The target is an RNA polymerase alpha subunit C-terminal domain-containing protein from Sphingobacteriaceae, and the sequence shown may be one domain of it. In bacterial RNA polymerase, the domain it is named for is best known for contacting promoter DNA and activator proteins. Every structure here, and every effect on binding, is a computed estimate that no experiment has yet tested.

The target sequence: MDMISHEEYLEALKKVKLFHLQLEKEIVKVKITDSNAAGKGILELLAQNASNRLFHAVKYFLELETSYRKIPYPSAEDVPVIFFTEEYTIKQLKPVRNLGNSTLVLLNSILRNAGYSTLREF

The binder, a 90-residue minibinder, starts as: SNLSPEEIARKLLRYVRKGDKEKLKKFIKKAFKEDPKELAKAVKIIIKKVKKNPGDVKLGRFAWKIVKAIKEISEEDPEKAMEFYKEFNQ

Here is the predicted structure of the unmutated complex.
Amino acid sequence: MDMISHEEYLEALKKVKLFHLQLEKEIVKVKITDSNAAGKGILELLAQNASNRLFHAVKYFLELETSYRKIPYPSAEDVPVIFFTEEYTIKQLKPVRNLGNSTLVLLNSILRNAGYSTLREF
Amino acid sequence: SNLSPEEIARKLLRYVRKGDKEKLKKFIKKAFKEDPKELAKAVKIIIKKVKKNPGDVKLGRFAWKIVKAIKEISEEDPEKAMEFYKEFNQ
Repeated sequence: MDMISHEEYLEALKKVKLFHLQLEKEIVKVKITDSNAAGKGILELLAQNASNRLFHAVKYFLELETSYRKIPYPSAEDVPVIFFTEEYTIKQLKPVRNLGNSTLVLLNSILRNAGYSTLREF
Repeated sequence: SNLSPEEIARKLLRYVRKGDKEKLKKFIKKAFKEDPKELAKAVKIIIKKVKKNPGDVKLGRFAWKIVKAIKEISEEDPEKAMEFYKEFNQ
């Protein structure tokens, strides 16, 4: 195998990043195609049951999470309640803008009243 | 390592389910070094399981975390990672 130049190394890195994006898309495609299999969306639940302040706080947070591809959903509207309660804890959400202790208590009450698990502390 | 793709997939899922990011990272690094082809087969197994179980939110979440850990490590050694991606794309 030939010795690799700096330019060849950088080109290999670009290819790895592109191939990896394809791998991520395989998971995202499943979540888009079969989103109804995962049940009600968290923003749908909050639109029906939460103040505008709570709804938008969660929406904005999830918009950042999806835009940075931290979770396998292309938009905040695609995130199921069950994924939200499994992925996030009170500890993780407390420092998020407009999601302090009193707001998270309200969020948990909405989850509980709708029959879902509440957020874990940590 | 002499682990089968099925054994590698099971270990990946176990480490991510436990939340043990350091053990997951170390295991992936070792698998890249020793047998990137078998690691690719293991990831194919996990993705196939996600496709067969689209409502399994936990499985999808675990698969995502595994894929993100692989991304991080693959960027550290692109030459070795190309062996992985070639096998994956077959």

Where does the binder sit? Much of the site is helical. One stretch of target helix offers Ala12, Val16, Phe19, His20, Leu23 and Ile27, a mostly greasy strip with acids at Glu24 and Glu26. Nearby loops add Val30, Lys31, Ile32, Arg69, Lys70, Pro72 and Tyr73, and a further helix brings Phe83 with two more acids, Glu86 and Glu87. The binder answers mainly with its helices 3, 4 and 5. At the center of its helix 4, Trp64 lies against target Glu24, Ile27, Val28 and the loop from Arg69 to Pro72.

What happens if three contact residues are trimmed at once, with P54A/E75Q/F88I? In the starting design, loop residue Pro54 makes a backbone hydrogen bond to target Lys31 and rests on Asp34. Glu75, in helix 4, lies against Leu13 and Lys17, while Phe88, in helix 5, covers Leu23. This design is predicted to weaken binding greatly, so the starting design remains the parent sequence. Ala54 keeps Asp34 but loses the hydrogen bond, and Gln75 and Ile88 only graze Leu13 and Leu23. Val67 and Ile70 also let go of His20. The likely reason is lost contact area, though the three mutations can't be told apart.

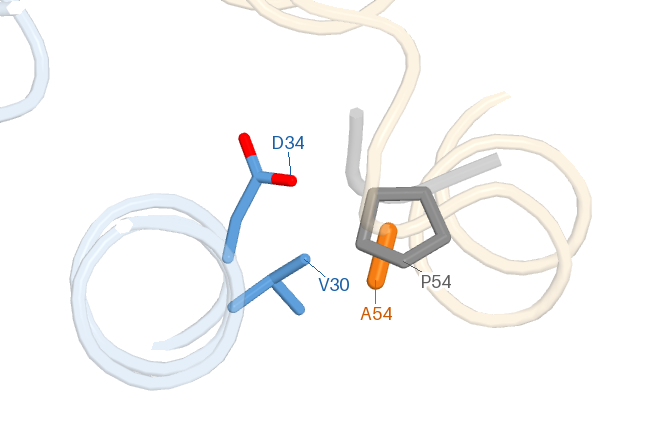
Close-up of P54A, with the old side chain in gray, the new one in orange, and target residues Val30 and Asp34 in blue. In every panel, a dashed line is a polar contact in that particular model; the text counts only contacts that most of the models share.

Can a bigger aromatic do more on the greasy strip? M82W tests this in helix 5, where Met82 lies on target Val16 and Phe19. Binding is predicted to diminish, and Met82 stays. Trp82 does touch more of the target, adding Ala12 and Lys15 to the two old partners. Yet Val67 and Ile70 lose His20, and Glu75 loses Leu13. Perhaps the bulky ring costs its neighbors their fit.

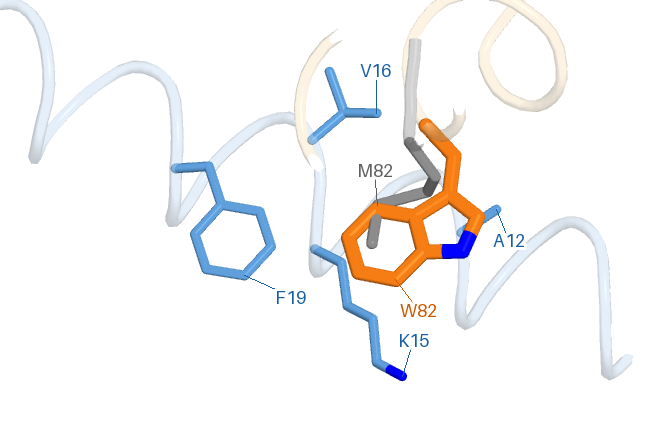
Close-up of M82W with target residues Ala12, Lys15, Val16 and Phe19.

How much change can the far half of helix 4 take? K68Y/K71R/E75G alters three residues there. Lys68 forms a salt bridge with target Glu24 and a side-chain hydrogen bond to the backbone of Arg69, although its charge also sits close to that arginine's. Lys71 lies on His20, and Glu75 on Leu13 and Lys17. The design is predicted to weaken binding by a wide margin, and the parent sequence is unchanged. The model can't place this variant reliably on the target, so there are no contacts from which to explain the result or to single out one mutation.

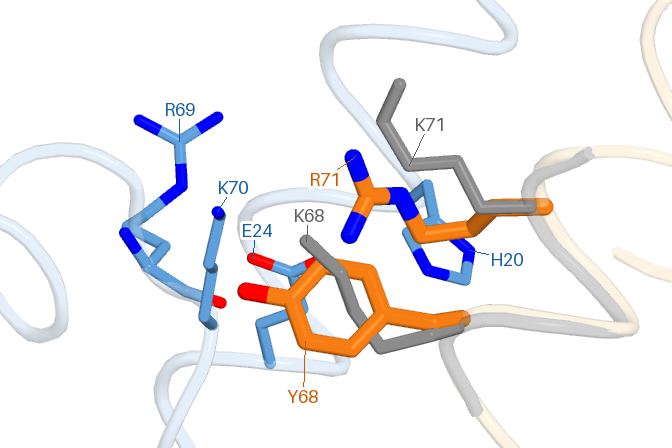
Close-up of K68Y and K71R, laid onto the earlier design's pose, with target residues His20, Glu24, Arg69 and Lys70.

What is a single hydroxyl worth? Y85F removes one from helix 5. Tyr85 packs against target Val16, Phe19 and His20 and also hydrogen-bonds to His20. Without the hydroxyl, binding is predicted to weaken, and Tyr85 is kept. Phe85 still covers Phe19 and His20 but can't make the tyrosine's hydrogen bond. Ser74 picks up a bond to His20, while Val67 loses its own contacts there. Losing a polar partner for the histidine is the probable cause.

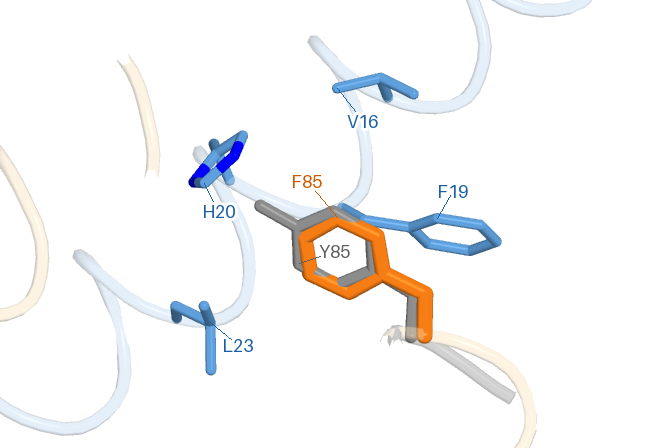
Close-up of Y85F with target residues Val16, Phe19, His20 and Leu23.

And what if a hydroxyl is added instead? F88Y does this near the end of helix 5, where Phe88 covers Leu23 and has the acid Glu26 close by. This design is predicted to strengthen binding, and F88Y becomes part of the parent sequence. Tyr88 keeps Leu23 and gains both packing and a hydrogen bond with Glu26, which Ile47 now touches as well. Ile70 loses His20. A ring that is greasy but carries one polar group plausibly suits a leucine beside a glutamate.

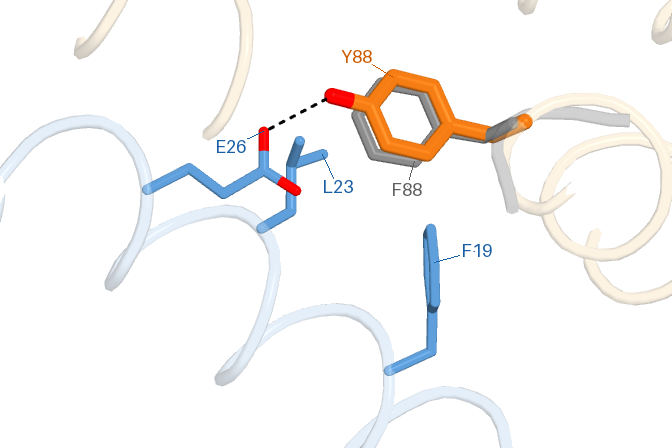
Close-up of F88Y with target residues Phe19, Leu23 and Glu26.

Does the sign of the charge matter at position 68? K68D reverses it. As before, Lys68 pairs with target Glu24 and hydrogen-bonds to the backbone of Arg69. Predicted binding falls sharply, and the lysine stays. Asp68 holds no lasting contact with the target. Farther off, Lys51 loses its salt bridge with Glu26. Two acids facing each other should repel, which is the simplest reading of this single mutation.

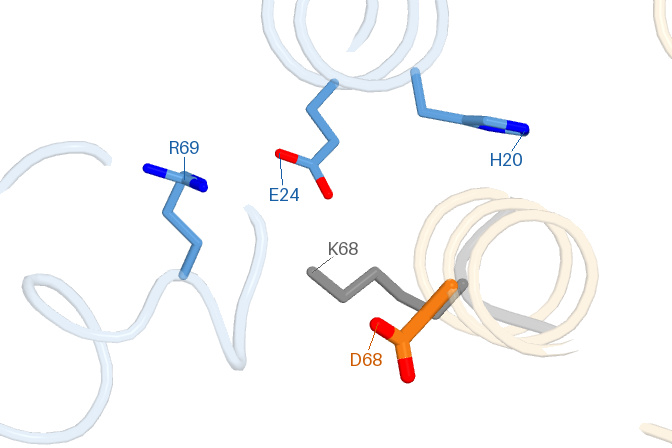
Close-up of K68D with target residues His20, Glu24 and Arg69.

Suppose the charge at 68 is removed rather than reversed, and two other positions change too: K58R/K68Q/K86E. Lys58, in helix 4, lies along target Glu86. Lys68 has the partners just described. The binder's own Lys86, in helix 5, has no steady contact with the target. Together these mutations are predicted to boost binding, and all three join the parent sequence. Arg58 now forms a salt bridge with target Glu86, and Gln68 keeps a hydrogen bond to Glu24, though it gives up the salt bridge and the bond to Arg69. The binder's Glu86 still touches nothing steadily. The new salt bridge may help, but the three changes arrive together and none can claim the gain.

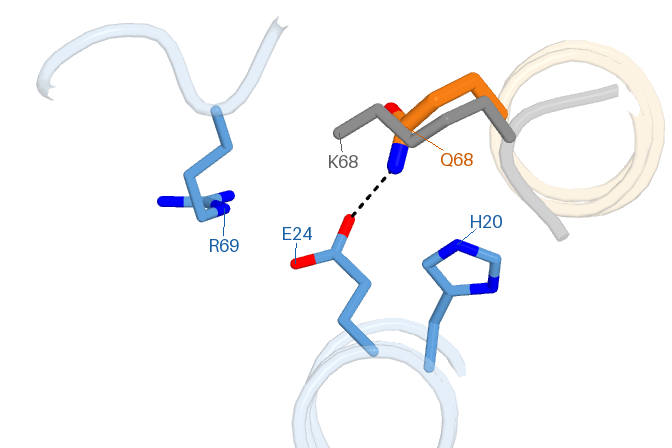
Close-up of K68Q with target residues His20, Glu24 and Arg69.

What could fill the space beside a glycine? G60R puts a long, charged side chain in helix 4, where Gly60 only brushes target Ile32. The design is predicted to strengthen binding, and Arg60 enters the parent sequence. Its side chain hydrogen-bonds to the backbone of Ile27, Val30 and Pro72 and packs on Ile32, Pro72 and Tyr73. Val57 also gains Pro80. Some older contacts go, including Trp64's hydrogen bond to the backbone of Arg69. An arginine can offer several polar contacts at once, which probably outweighs those losses.

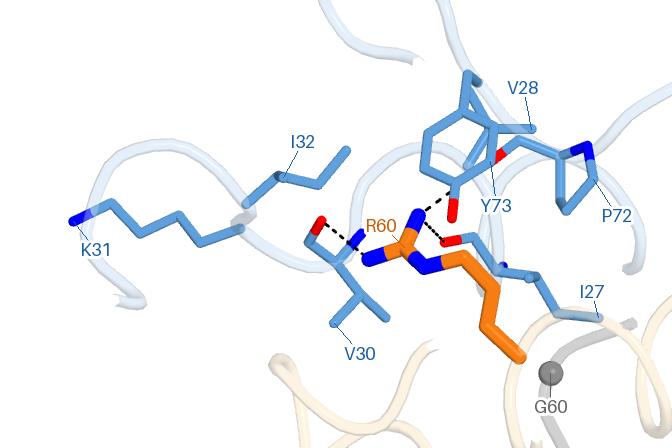
Close-up of G60R with target residues Ile27, Val28, Val30, Lys31, Ile32, Pro72 and Tyr73.

Would the hydroxyl at 85 be missed if its surroundings changed too? V67Q/K71I/Y85F asks this around His20. Val67 packs on target Leu23 and Ile27. Lys71 lies on His20, with its charge near that of Arg69. Tyr85 touches Phe19, His20 and Leu23 and hydrogen-bonds to the histidine. The combination is predicted to diminish binding, and none of it is kept. Gln67 adds a hydrogen bond to the backbone of Leu23, and Ile71 reaches His20 and Glu24. Phe85, however, touches only Val16 and Phe19. Losing the tyrosine's bond to His20 fits the result, as it does for Y85F alone, but the other two mutations may share the blame.

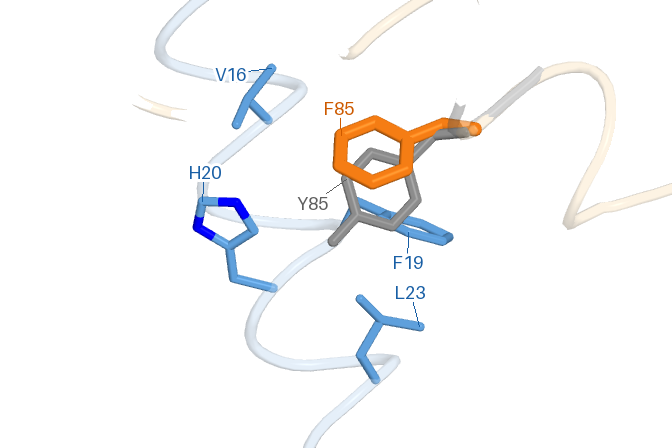
Close-up of Y85F with target residues Val16, Phe19, His20 and Leu23.

Is there room for a large ring where helix 5 begins? P78W replaces Pro78, which lies on target Tyr9, Ala12 and Leu13. Predicted binding hardly moves, and the proline stays. Trp78 keeps Tyr9 and Ala12 but exchanges Leu13 for Ile4. One greasy patch seems to stand in for another.

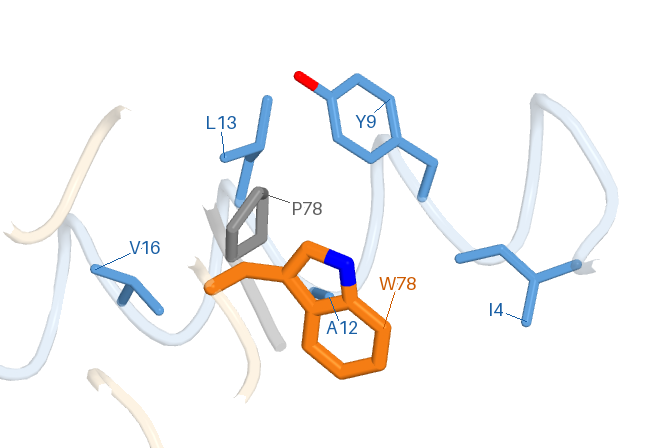
Close-up of P78W with target residues Ile4, Tyr9, Ala12, Leu13 and Val16.

How does a greasy side chain fare among acids? K29R/R61L/K71G includes such a swap. Lys29, in helix 2, has no steady target contact. Arg61, in helix 4, packs on target Phe83, Glu86 and Glu87, pairs with the charge of Glu87 and hydrogen-bonds to the backbone of Glu86. Lys71 again lies on His20. This design is predicted to weaken binding, and the parent sequence keeps all three residues. Leu61 still covers Phe83 and Glu87 but can form neither the salt bridge nor the hydrogen bond, while Gly71 just skims His20. Loss of the charge at 61 is a likely contributor, not an isolated cause.

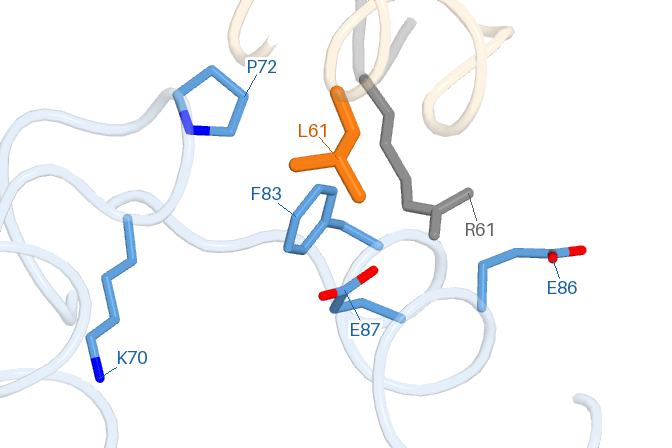
Close-up of R61L with target residues Lys70, Pro72, Phe83, Glu86 and Glu87.

Can a slightly longer side chain in helix 3 help? V50L/K71G/N89G extends Val50, which only grazes target Val30. It also trims Lys71, on His20, and Asn89, which lightly brushes Phe19. Binding is predicted to stay about the same, so the parent sequence stands. Leu50 now packs on Ile27 and Val30, while Gly71 and Gly89 give up most or all of their contact and Ile47 loses Leu23. Small gains and losses may cancel.

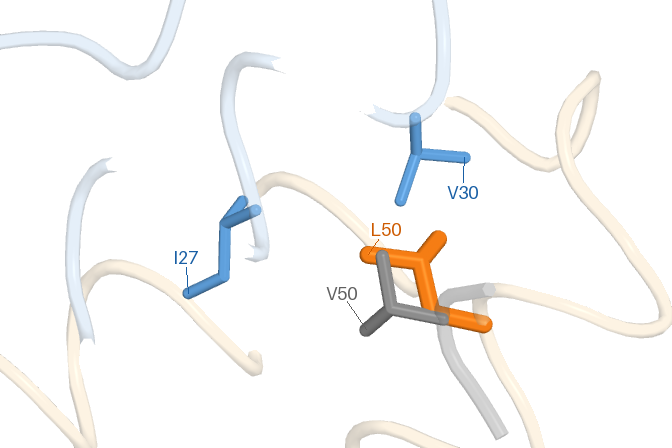
Close-up of V50L with target residues Ile27 and Val30.

Does the tyrosine at 88 still matter in this newer setting? Y88V removes both its ring and its hydroxyl, and with them the packing on Leu23 and Glu26 and the hydrogen bond to Glu26. The predicted change is negligible, and Tyr88 remains. Val88 only skims Leu23. Meanwhile Val43 takes up Leu23, and Val67 regains a backbone hydrogen bond to His20. Those gains may offset the loss.

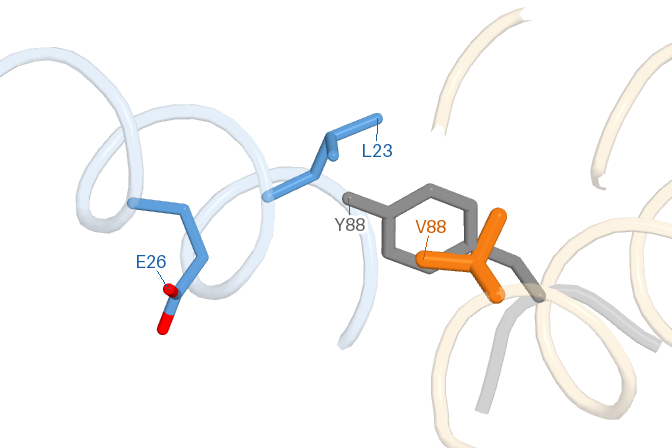
Close-up of Y88V with target residues Leu23 and Glu26.

What does a tryptophan do in the loop before helix 4? P54W replaces Pro54, which in this parent sequence makes only light contact with target Val30, Lys31 and Ser35. Binding is predicted to weaken, and the proline is retained. Trp54 packs on Glu26 and Lys29, but Arg60 loses its hydrogen bonds to the backbone of Val30 and Pro72, along with its packing on Ile32. The large ring may be disturbing the arginine.

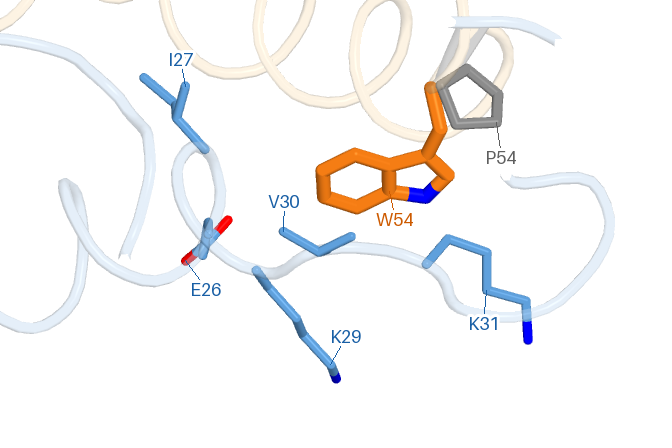
Close-up of P54W with target residues Glu26, Ile27, Lys29, Val30 and Lys31.

Could more bulk help all along this edge? G55V/V57F/A63F enlarges three residues. Gly55, in the loop, makes a backbone hydrogen bond to target Ser35. Val57, in helix 4, packs on Ala38, Pro80, Ile82 and Phe83, and Ala63, in the same helix, scarcely meets Ile27. The trio is predicted to diminish binding, and none is adopted. Val55 packs on Ile32 and Ala37 without that hydrogen bond. Phe57 holds Pro80 and gains Ile32 but loses its other three partners, while Phe63 packs on Ile27. The added size probably fits poorly, though no one mutation is isolated.

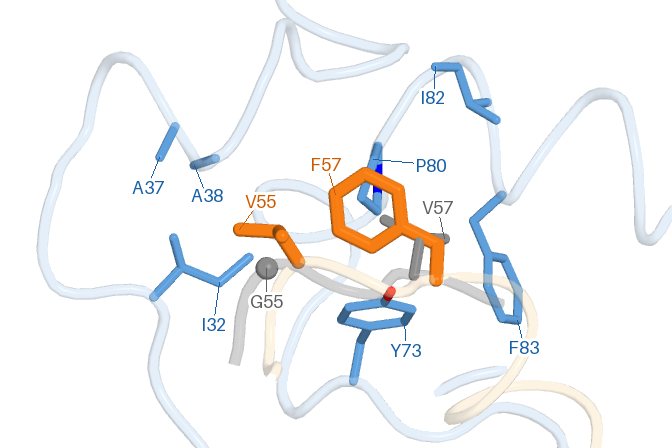
Close-up of V57F and G55V with target residues Ile32, Ala37, Ala38, Tyr73, Pro80, Ile82 and Phe83.

Is it the reach of Arg60 that counts, or its polar end? R60L keeps a greasy side chain there but removes the group that hydrogen-bonds to the backbone of Ile27, Val30 and Pro72. The design is predicted to weaken binding, and Arg60 stays. Leu60 still packs well, on Ile27, Lys31, Pro72 and Tyr73, and Trp64 regains its bond to the backbone of Arg69. Packing alone evidently doesn't make up for the arginine's hydrogen bonds in the model.

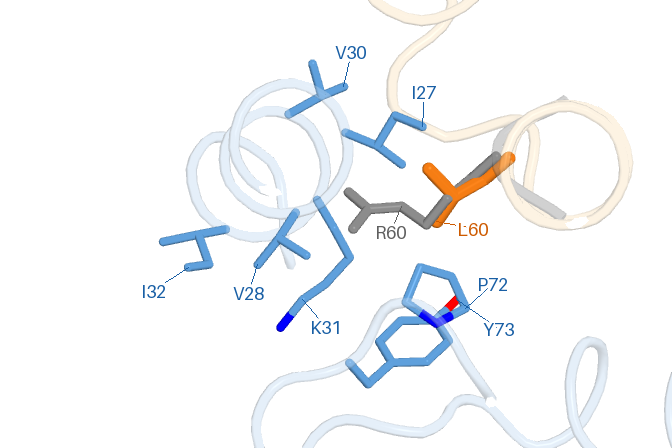
Close-up of R60L with target residues Ile27, Val28, Val30, Lys31, Ile32, Pro72 and Tyr73.

The best design overall, then, is the parent sequence carrying F88Y, K58R, K68Q, K86E and G60R, and it is predicted to bind far more strongly than the starting design: SNLSPEEIARKLLRYVRKGDKEKLKKFIKKAFKEDPKELAKAVKIIIKKVKKNPGDVRLRRFAWKIVQAIKEISEEDPEKAMEFYEEYNQ

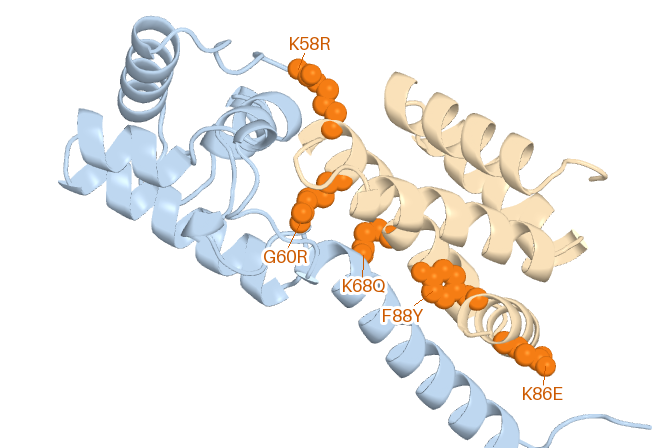
The whole final complex, with the target in pale blue, the binder in pale orange, and the side chains that differ from the start as orange spheres.

What does this target want from a binder? The predictions favor a greasy core edged with well-placed polar groups. Trp64 has the broadest contacts, though no design tests it. Around it, Val57, Val67, Pro78 and Met82 cover greasy surface. Extra bulk at 82 is predicted to hurt, and at 57 it appears only in a losing group, while 78 tolerates a tryptophan.

Position 60 gives the clearest lesson: arginine is favored over both glycine and leucine, consistent with its hydrogen bonds to exposed backbone. Position 85 favors tyrosine, whose hydroxyl serves His20. Facing the target's acids, basic residues at 58 and 61 look suitable, though both were changed only in groups. At 68, lysine or glutamine can partner Glu24, and an acid should be avoided. At 88, tyrosine improves on phenylalanine in the starting design, yet valine does about as well later, so its hydroxyl is helpful rather than essential. Near Pro54 and Gly55, the predictions advise against added bulk, firmly for tryptophan at 54 and more tentatively for valine at 55.